# Mutating a nanobody against a dirigent protein

The target was a dirigent protein from Mesangiospermae.

Target sequence: MAITQTKLFLFSLIVSSTILTTKSELLSSKREKLTRFRLHVQNIIAGSNATVATVAQASMTNQSATLFGQVAVVDDVVTVDPETSSKNMGRVQGLVAFTSQSEMVLSMSMTFVFTEGKYNGSDLTVMGRNLLSLKVREMPIIGGTGLFRLARGYVRTSTYSSDLKKGLIVLVYDFYVYHY

Starting nanobody, numbered sequentially along the chain: DVQLVESGGGLVQAGGSLRLSCAASGFDFKFFIMYWGRQAPGKGREWVSGILWDGSDTAYASSVKGRFTISRDNAKNTLYLQMNNLKPEDTALYYCAKNSYWFPGVEWSEENYYWGQGTQVTVSS

The two are predicted to dock like this:
Amino acid sequence: MAITQTKLFLFSLIVSSTILTTKSELLSSKREKLTRFRLHVQNIIAGSNATVATVAQASMTNQSATLFGQVAVVDDVVTVDPETSSKNMGRVQGLVAFTSQSEMVLSMSMTFVFTEGKYNGSDLTVMGRNLLSLKVREMPIIGGTGLFRLARGYVRTSTYSSDLKKGLIVLVYDFYVYHY
Amino acid sequence: DVQLVESGGGLVQAGGSLRLSCAASGFDFKFFIMYWGRQAPGKGREWVSGILWDGSDTAYASSVKGRFTISRDNAKNTLYLQMNNLKPEDTALYYCAKNSYWFPGVEWSEENYYWGQGTQVTVSS
């Protein structure tokens, strides 16, 4: 009945030691780097060219002080500079909803898809709480793909400009990305 | 509850002036585009003017541009329409309205607006 407790114990120690050594070597071979950059989002909230579409709302939404229960999808152009004619760097796409009964709060699940520059073919996902009464809003980067695989970090966003006739809000996004 | 209460209408001679007010309650006024519309007797409702949430941009129907001025006081939750050089064709029931956040800017006919009860403006020749 053949394997003694001592042999099982020794085997366990060897396996555990090997796992710890391999994990340590893997961690020592990779270094996180901080990448910082600024981009602008061309958010068209109204009119025939809108890039935001409401897809659901609750029966009380129109009577809610905070539009509680309204859900929309977003597909906005991302540019290098604030001007709409600036170089297109990709798109930001996702889902937003008004999720507070007491404040103007957007819950955001947004993916920045890069189609230009050194990050072409990569994306970053931002998922967080956007309190619209703040001048600067911070939301976490929860991951990415491509060159941003295993990314973490945060964005800081603010309103750069608004244009009633175009239904356009231009947003500034400052990215603070930790990745490998 | 959302409420929009217009006031300041009345009878005025052609060439005169009126200032309309819209008292807003039940929502966070400073986050919404606000509008004035009007409905003349026997006609459909038409857009008159709009103003961005912070007052930084305004738009006007061509029939009133240069004569009407929209403004807002976010501290008082109040929308205004200053109407100068009034004409008989300006006779209408005037309404204020708020948008839903992600809907048309200056375009009408959408059920996503909330409208007040209106205030009558009558311009005699």

All structures and binding effects described here were computed, and none was measured.

## 1. Position 31

Mutating the binder's phenylalanine 31 to aspartate, in CDR1, was predicted to impair binding. Phe31 had rested against target residues Met104, Leu132 and Ser133, whereas the mutant could not be placed reliably on the target. A short, charged side chain probably suited this largely greasy patch poorly, since burying a carboxylate means stripping away its water. The starting design was kept.

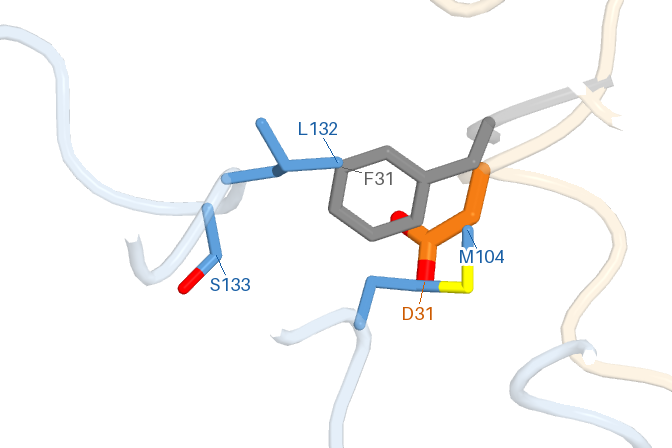
Phenylalanine 31 to aspartate, with the old side chain in gray, the new one in orange, and target residues Met104, Leu132 and Ser133 in blue. These views use one predicted model apiece and draw its polar contacts as dashes; the discussion ignores those that don't recur across predictions.

## 2. Position 102

Changing tryptophan 102 to leucine, in CDR3, left predicted binding about the same. The tryptophan had lain against the target's Val52, Gln70, Ala72, Val96, Phe98 and Leu106, a mostly hydrophobic strand surface. Leucine kept the packing with Phe98, and its backbone formed a hydrogen bond to Gln70. That bond may have offset the lost packing, and the large indole ring appeared dispensable. The mutation was not carried forward.

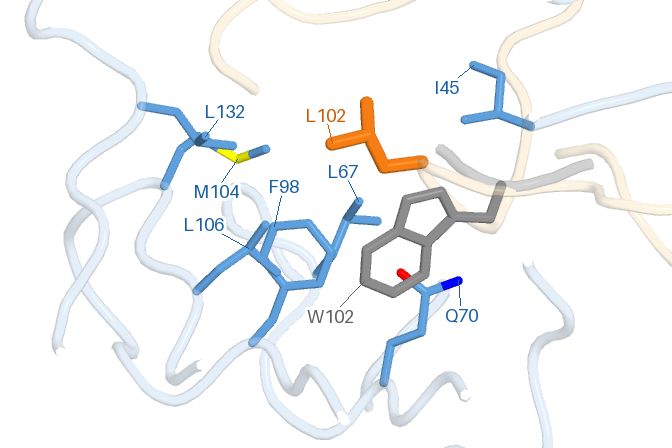
Tryptophan 102 to leucine, among target residues including Leu67, Gln70, Phe98 and Leu106.

## 3. Positions 57 and 103

A design combining aspartate 57 to isoleucine in CDR2 with phenylalanine 103 to tyrosine in CDR3 came out behind the starting nanobody in the prediction. Asp57 had packed against the target's Leu164 and hydrogen-bonded to its backbone, while Phe103 had only grazed target residues Ile45, Thr54 and Gln70.

The mutant's binding geometry was uncertain. An isoleucine side chain cannot form that hydrogen bond, and tyrosine adds a hydroxyl that needs a partner if buried, so either mutation could have been responsible.

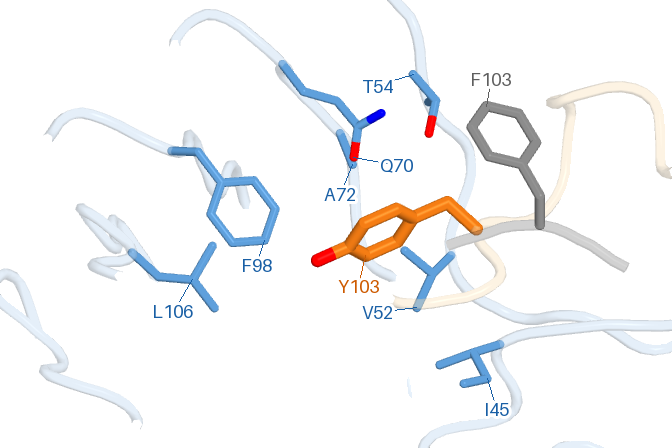
Phenylalanine 103 to tyrosine, with target residues including Ile45, Val52, Thr54 and Gln70.

## 4. Positions 59 and 102

With alanine 59 to phenylalanine in CDR2 and tryptophan 102 to valine, predicted binding was weaker. Ala59 had sat against the target's helical Leu164 and Lys165, and Trp102 had covered the surface around target Phe98. No dependable arrangement emerged for the mutant. A phenyl ring may have been too large for the alanine's space, or the short, branched valine may have reached too little of the strand surface. Neither mutation was kept.

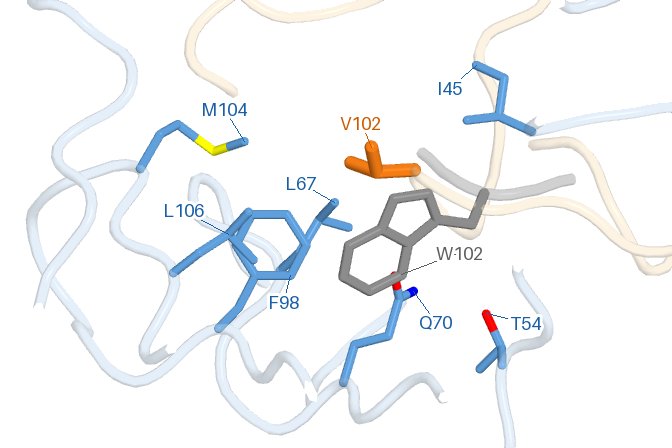
Tryptophan 102 to valine, with target residues including Gln70, Phe98 and Leu106.

## 5. Positions 33 and 102

Together, isoleucine 33 to glutamate in CDR1 and tryptophan 102 to glycine were expected to reduce affinity sharply. Ile33 had made hydrophobic contact with the target's Leu164, so this design removed nonpolar side chains from separate parts of the interface, and its placement became unreliable. Glutamate is a poor partner for leucine, while glycine offers no side chain and loosens a loop. Both effects plausibly contributed, though their shares could not be separated.

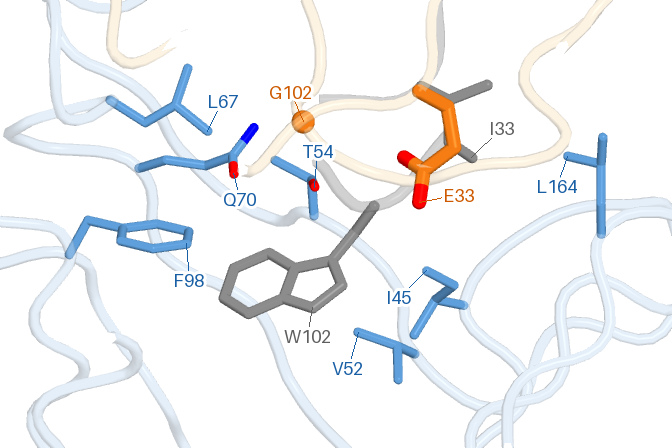
Tryptophan 102 to glycine and isoleucine 33 to glutamate, laid onto the earlier design's pose, with target residues including Val52, Gln70, Phe98 and Leu164.

## 6. Positions 31 and 32

The CDR1 pair phenylalanine 31 to isoleucine and phenylalanine 32 to methionine was predicted to impair binding. Phe31 had covered the target's Met104, Leu132 and Ser133, and Phe32 had leaned on its Leu67. The prediction gave no trustworthy contacts for the replacements. Because both were still hydrophobic, the result suggested that greasiness alone was insufficient, and that the size or flat shape of a ring mattered for at least one position.

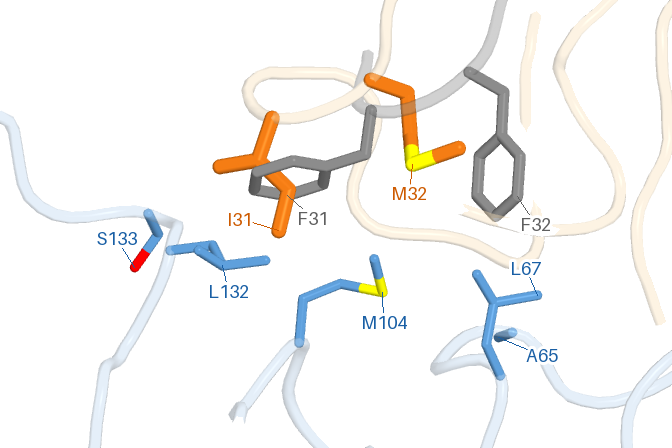
Phenylalanine 31 to isoleucine and phenylalanine 32 to methionine, with target residues Ala65, Leu67, Met104, Leu132 and Ser133.

## 7. Positions 31 and 51

Pairing phenylalanine 31 to serine with isoleucine 51 to leucine, in CDR2, gave weaker predicted binding. Ile51 had only brushed the target's Leu164, whereas Phe31 had been seated on the target patch around Leu132. The new complex could not be modelled with confidence. Loss of the ring was a plausible cause, consistent with designs 1 and 6, but an effect of Leu51 could not be excluded.

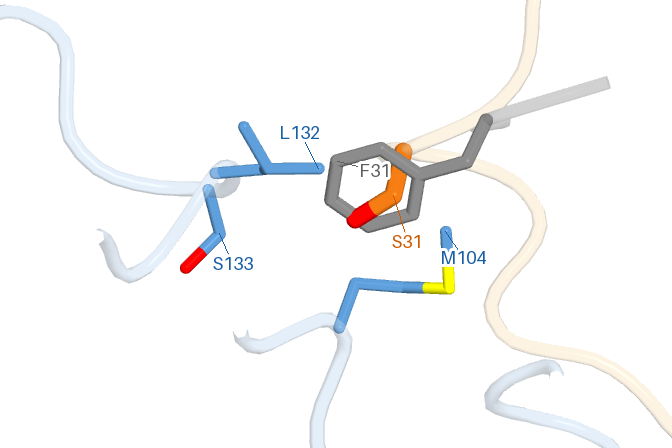
Phenylalanine 31 to serine, beside target residues Met104, Leu132 and Ser133.

## 8. Positions 50 and 100

The design carrying glycine 50 to serine in CDR2 and serine 100 to methionine in CDR3 came out behind in the prediction. The original contacts were marginal, Gly50 with the target's Leu164 and Ser100 with its Asn62 and Gln70, and the mutant had no well-defined pose. Both mutations added bulk, but the contacts did not explain the loss. The starting nanobody remained the best design so far.

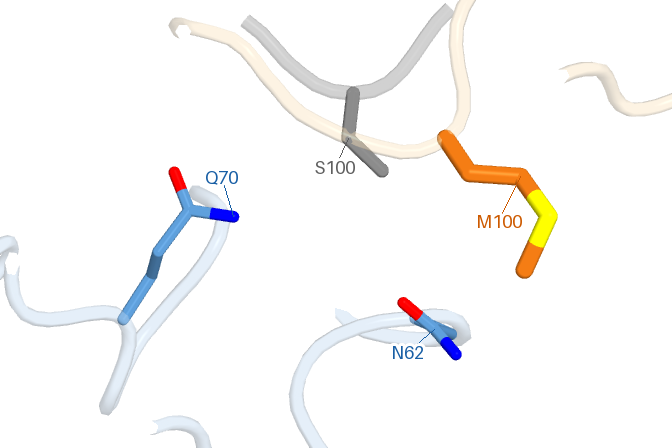
Serine 100 to methionine, near target residues Asn62 and Gln70.

## 9. Positions 100 and 101

In CDR3, serine 100 to isoleucine together with tyrosine 101 to asparagine was predicted to improve binding. Tyr101 had only skimmed the target's Leu67 and Gln70, but Asn101 packed against target Thr54 and Gln70 and hydrogen-bonded to the latter. Ile100 stayed in light contact, and the binder's framework Val2 lost its packing against target Gln63.

A compact amide can both donate and accept hydrogen bonds, which may have suited this polar spot, although Asn101 was not tested apart from Ile100. With both mutations, this became the best design so far.

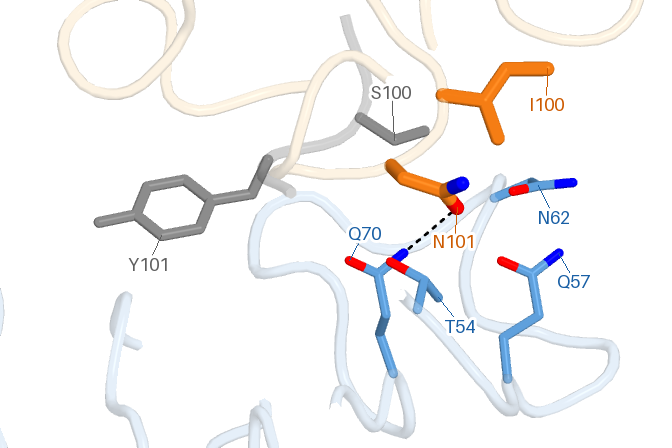
Tyrosine 101 to asparagine and serine 100 to isoleucine, with the old binder laid onto the new pose beside target residues Thr54, Gln57, Asn62 and Gln70.

## 10. Positions 101 and 102

Mutating asparagine 101 to serine and tryptophan 102 to arginine made predicted binding much weaker than in design 9. There, Trp102 had taken up a position against the target's Leu67, Phe98 and Leu132, and both its backbone and Asn101 had hydrogen-bonded to target Gln70. The mutant could not be positioned reliably. Serine may have been too short to replace the amide, and arginine would have brought a charge to a hydrophobic surface. Both were discarded.

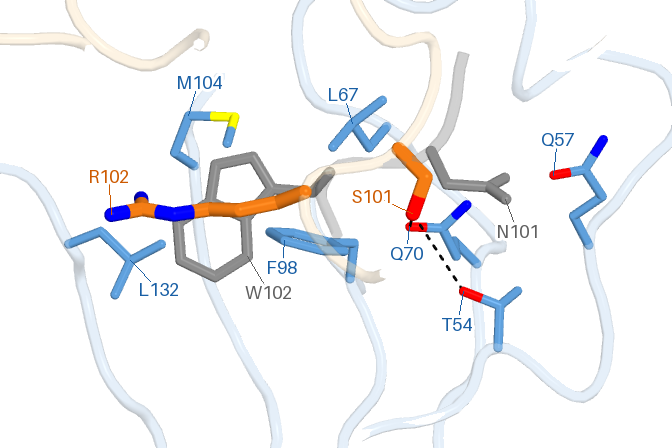
Tryptophan 102 to arginine and asparagine 101 to serine, with target residues including Thr54, Leu67, Gln70, Phe98 and Leu132.

## 11. Position 28

Changing aspartate 28 to leucine, in CDR1, was expected to enhance affinity. Asp28 had contributed a hydrogen bond between its backbone and that of the target's Ala65. Leucine preserved this bond and added packing against target Ala65, Thr66 and Met104. The added nonpolar contact apparently outweighed a loss elsewhere, between the binder's Trp53 and target Ile45.

A residue that binds through its backbone can thus have a side chain free for further contacts. Leu28 joined Ile100 and Asn101 in the best design so far.

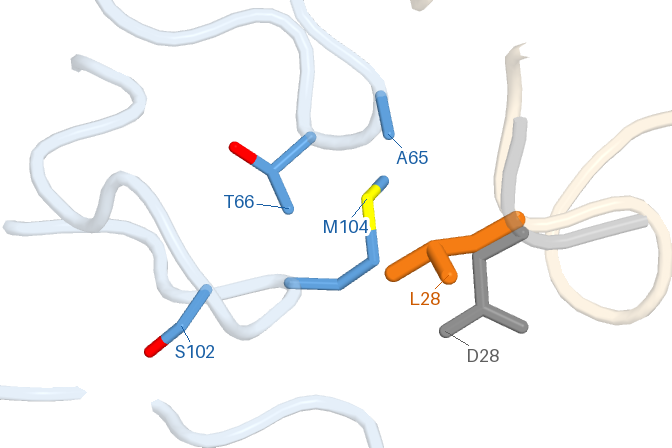
Aspartate 28 to leucine, with target residues Ala65, Thr66, Ser102 and Met104.

## 12. Position 50

With glycine 50 to tyrosine, the design came out far behind design 11 in the prediction. Gly50 had made only faint contact with the target's Leu164, and no reliable pose was found for the mutant. Tyrosine may have crowded the target or neighbouring binder residues. Design 8, which included serine here, was also consistent with limited room. Glycine was retained.

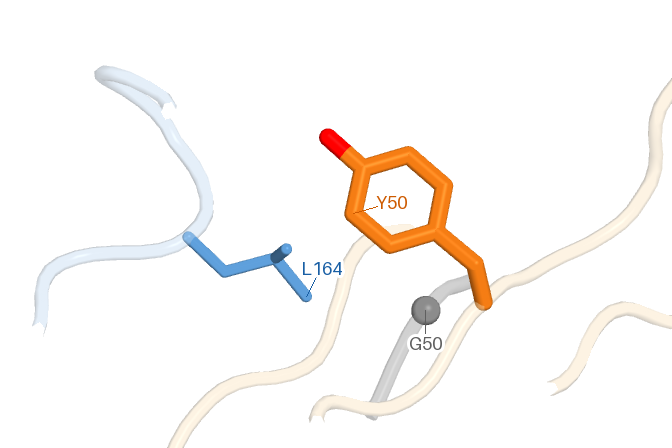
Glycine 50 to tyrosine, near target residue Leu164.

## 13. Position 57

The mutation of aspartate 57 to glycine was predicted to impair binding. Asp57 had lain close to the target's Asp163, an unfavorable pairing of like charges, but it had also packed against target Leu164 and hydrogen-bonded to its backbone. Glycine scarcely reached Leu164. The lost interactions seemed to matter more than the relief of repulsion, even though the binder's Leu52 gained packing against Leu164. Asp57 stayed.

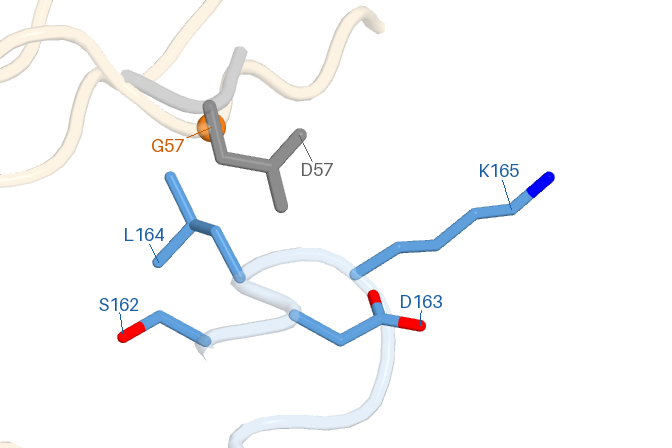
Aspartate 57 to glycine, with target residues Ser162, Asp163, Leu164 and Lys165.

## 14. Positions 52 and 102

After leucine 52 to isoleucine in CDR2 and tryptophan 102 to tyrosine, predicted binding was stronger than in design 11. Each new residue kept its predecessor's partners. Ile52 lay against the target's Ser162, while Tyr102 packed against target Leu67, Phe98, Met104 and Leu132 and kept its backbone hydrogen bond to Gln70.

The differences appeared elsewhere. The binder's Trp53 regained target Ile45, Asp57 shifted its packing from target Leu164 to Ser162, and Leu28 lost its backbone bond to target Ala65. A subtle resettling of the interface may have produced the gain, which could not be assigned to either mutation. This became the best design so far.

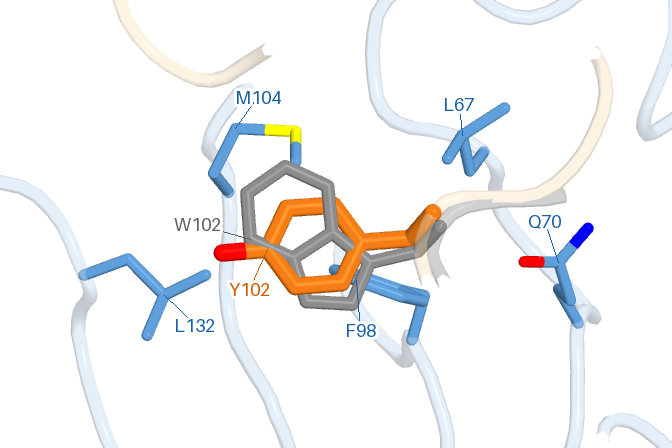
Tryptophan 102 to tyrosine, with target residues Leu67, Gln70, Phe98, Met104 and Leu132.

## 15. Position 107

Mutating glutamate 107 to glycine, in CDR3, left the design about level with design 14 in the prediction. Both residues merely grazed the target's Gly47, so the glutamate side chain seemed to contribute little. The mutation was not adopted.

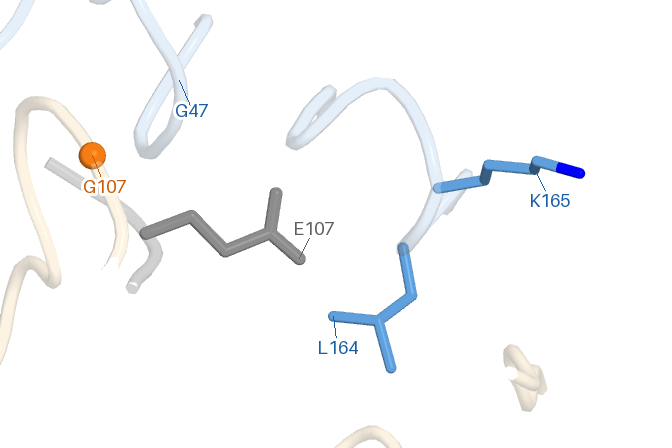
Glutamate 107 to glycine, with target residues Gly47, Leu164 and Lys165.

## 16. Positions 104 and 107

Combining proline 104 to threonine, also in CDR3, with glutamate 107 to glycine was expected to reduce affinity. Pro104 had nestled against the target's loop residues Ile45 and Ala46. Threonine traded this packing for a hydrogen bond between its backbone and that of Ile45, while Gly107 lightly touched target Gly47 and Ser48.

Since Gly107 alone had been neutral, the threonine was the likely cause. Proline's ring may have supplied both a nonpolar surface and useful stiffness in the loop.

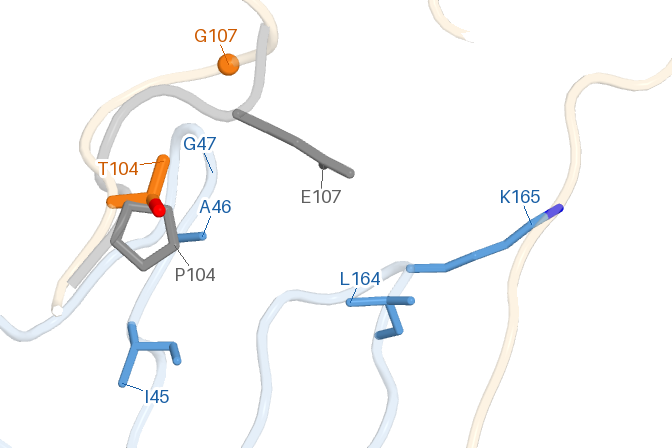
Proline 104 to threonine and glutamate 107 to glycine, with target residues including Ile45, Ala46 and Gly47.

## 17. Positions 104 and 111

The CDR3 pair proline 104 to threonine and glutamate 111 to aspartate came out behind design 14 in the prediction. Thr104 again exchanged packing against the target's Ile45 and Ala46 for a backbone bond to Ile45, and neither acidic residue at binder position 111 made a lasting target contact. The repeated pattern strengthened the inference that this hydrogen bond did not make up for losing proline.

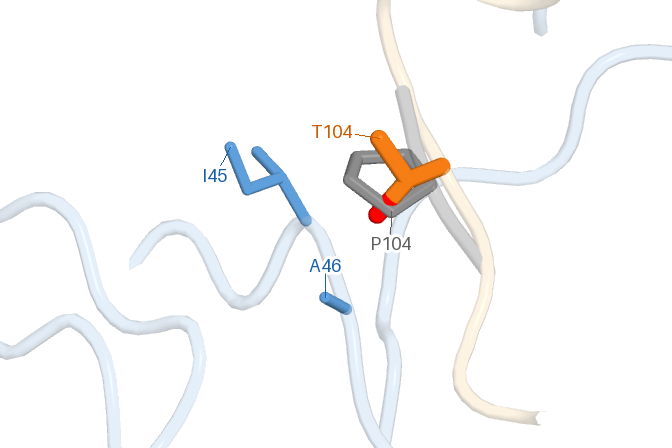
Proline 104 to threonine, beside target residues Ile45 and Ala46.

## The resulting design

Design 14 was the best overall, with a confidently modelled interface and much stronger predicted binding than the start. It carried aspartate 28 to leucine, leucine 52 to isoleucine, serine 100 to isoleucine, tyrosine 101 to asparagine and tryptophan 102 to tyrosine.

Final sequence: DVQLVESGGGLVQAGGSLRLSCAASGFLFKFFIMYWGRQAPGKGREWVSGIIWDGSDTAYASSVKGRFTISRDNAKNTLYLQMNNLKPEDTALYYCAKNINYFPGVEWSEENYYWGQGTQVTVSS

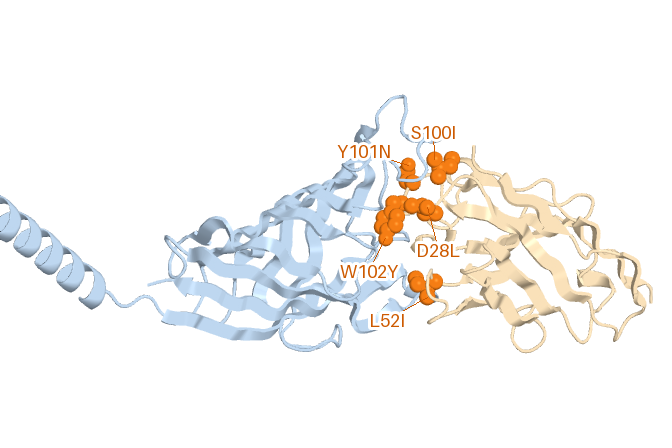
The whole final complex, with the target in pale blue, the binder in pale orange, and side chains that differ from the start as orange spheres.

## What the predictions favored

The predictions favored well-fitted hydrophobic contacts supported by hydrogen bonds. In CDR1, this meant leucine at 28 against the target's Ala65 and Met104, aromatic rings at 31 and 32 over its Leu67, Met104 and Leu132, and nonpolar Ile33 against its Leu164. In CDR2, the preferred design kept small residues at 50 and 59, placed Ile52 on target Ser162 and Trp53 on target Ile45 and Ile169, and used Asp57 to bond to the backbone of target Leu164.

In CDR3, the favored combination had a small amide at 101, alongside Ile100, bonding to the target's Gln70. Position 102 called for a sizeable, uncharged side chain against target Phe98: tyrosine in the best design, with tryptophan and leucine comparable in the starting one. Phe103 covered target Ile45, Val52, Ala72 and Val96, Pro104 met target Ile45 and Ala46, and Gly105 bonded backbone to backbone with target Ile45 and Gly47.

The predictions argued against aspartate at 31, a bulky ring at 50 and glycine at 57. With less certainty, because the mutations came in pairs, they also disfavored other nonaromatic residues at 31, a charge at 33, bulk at 59, small or charged residues at 102, and giving up the proline at 104.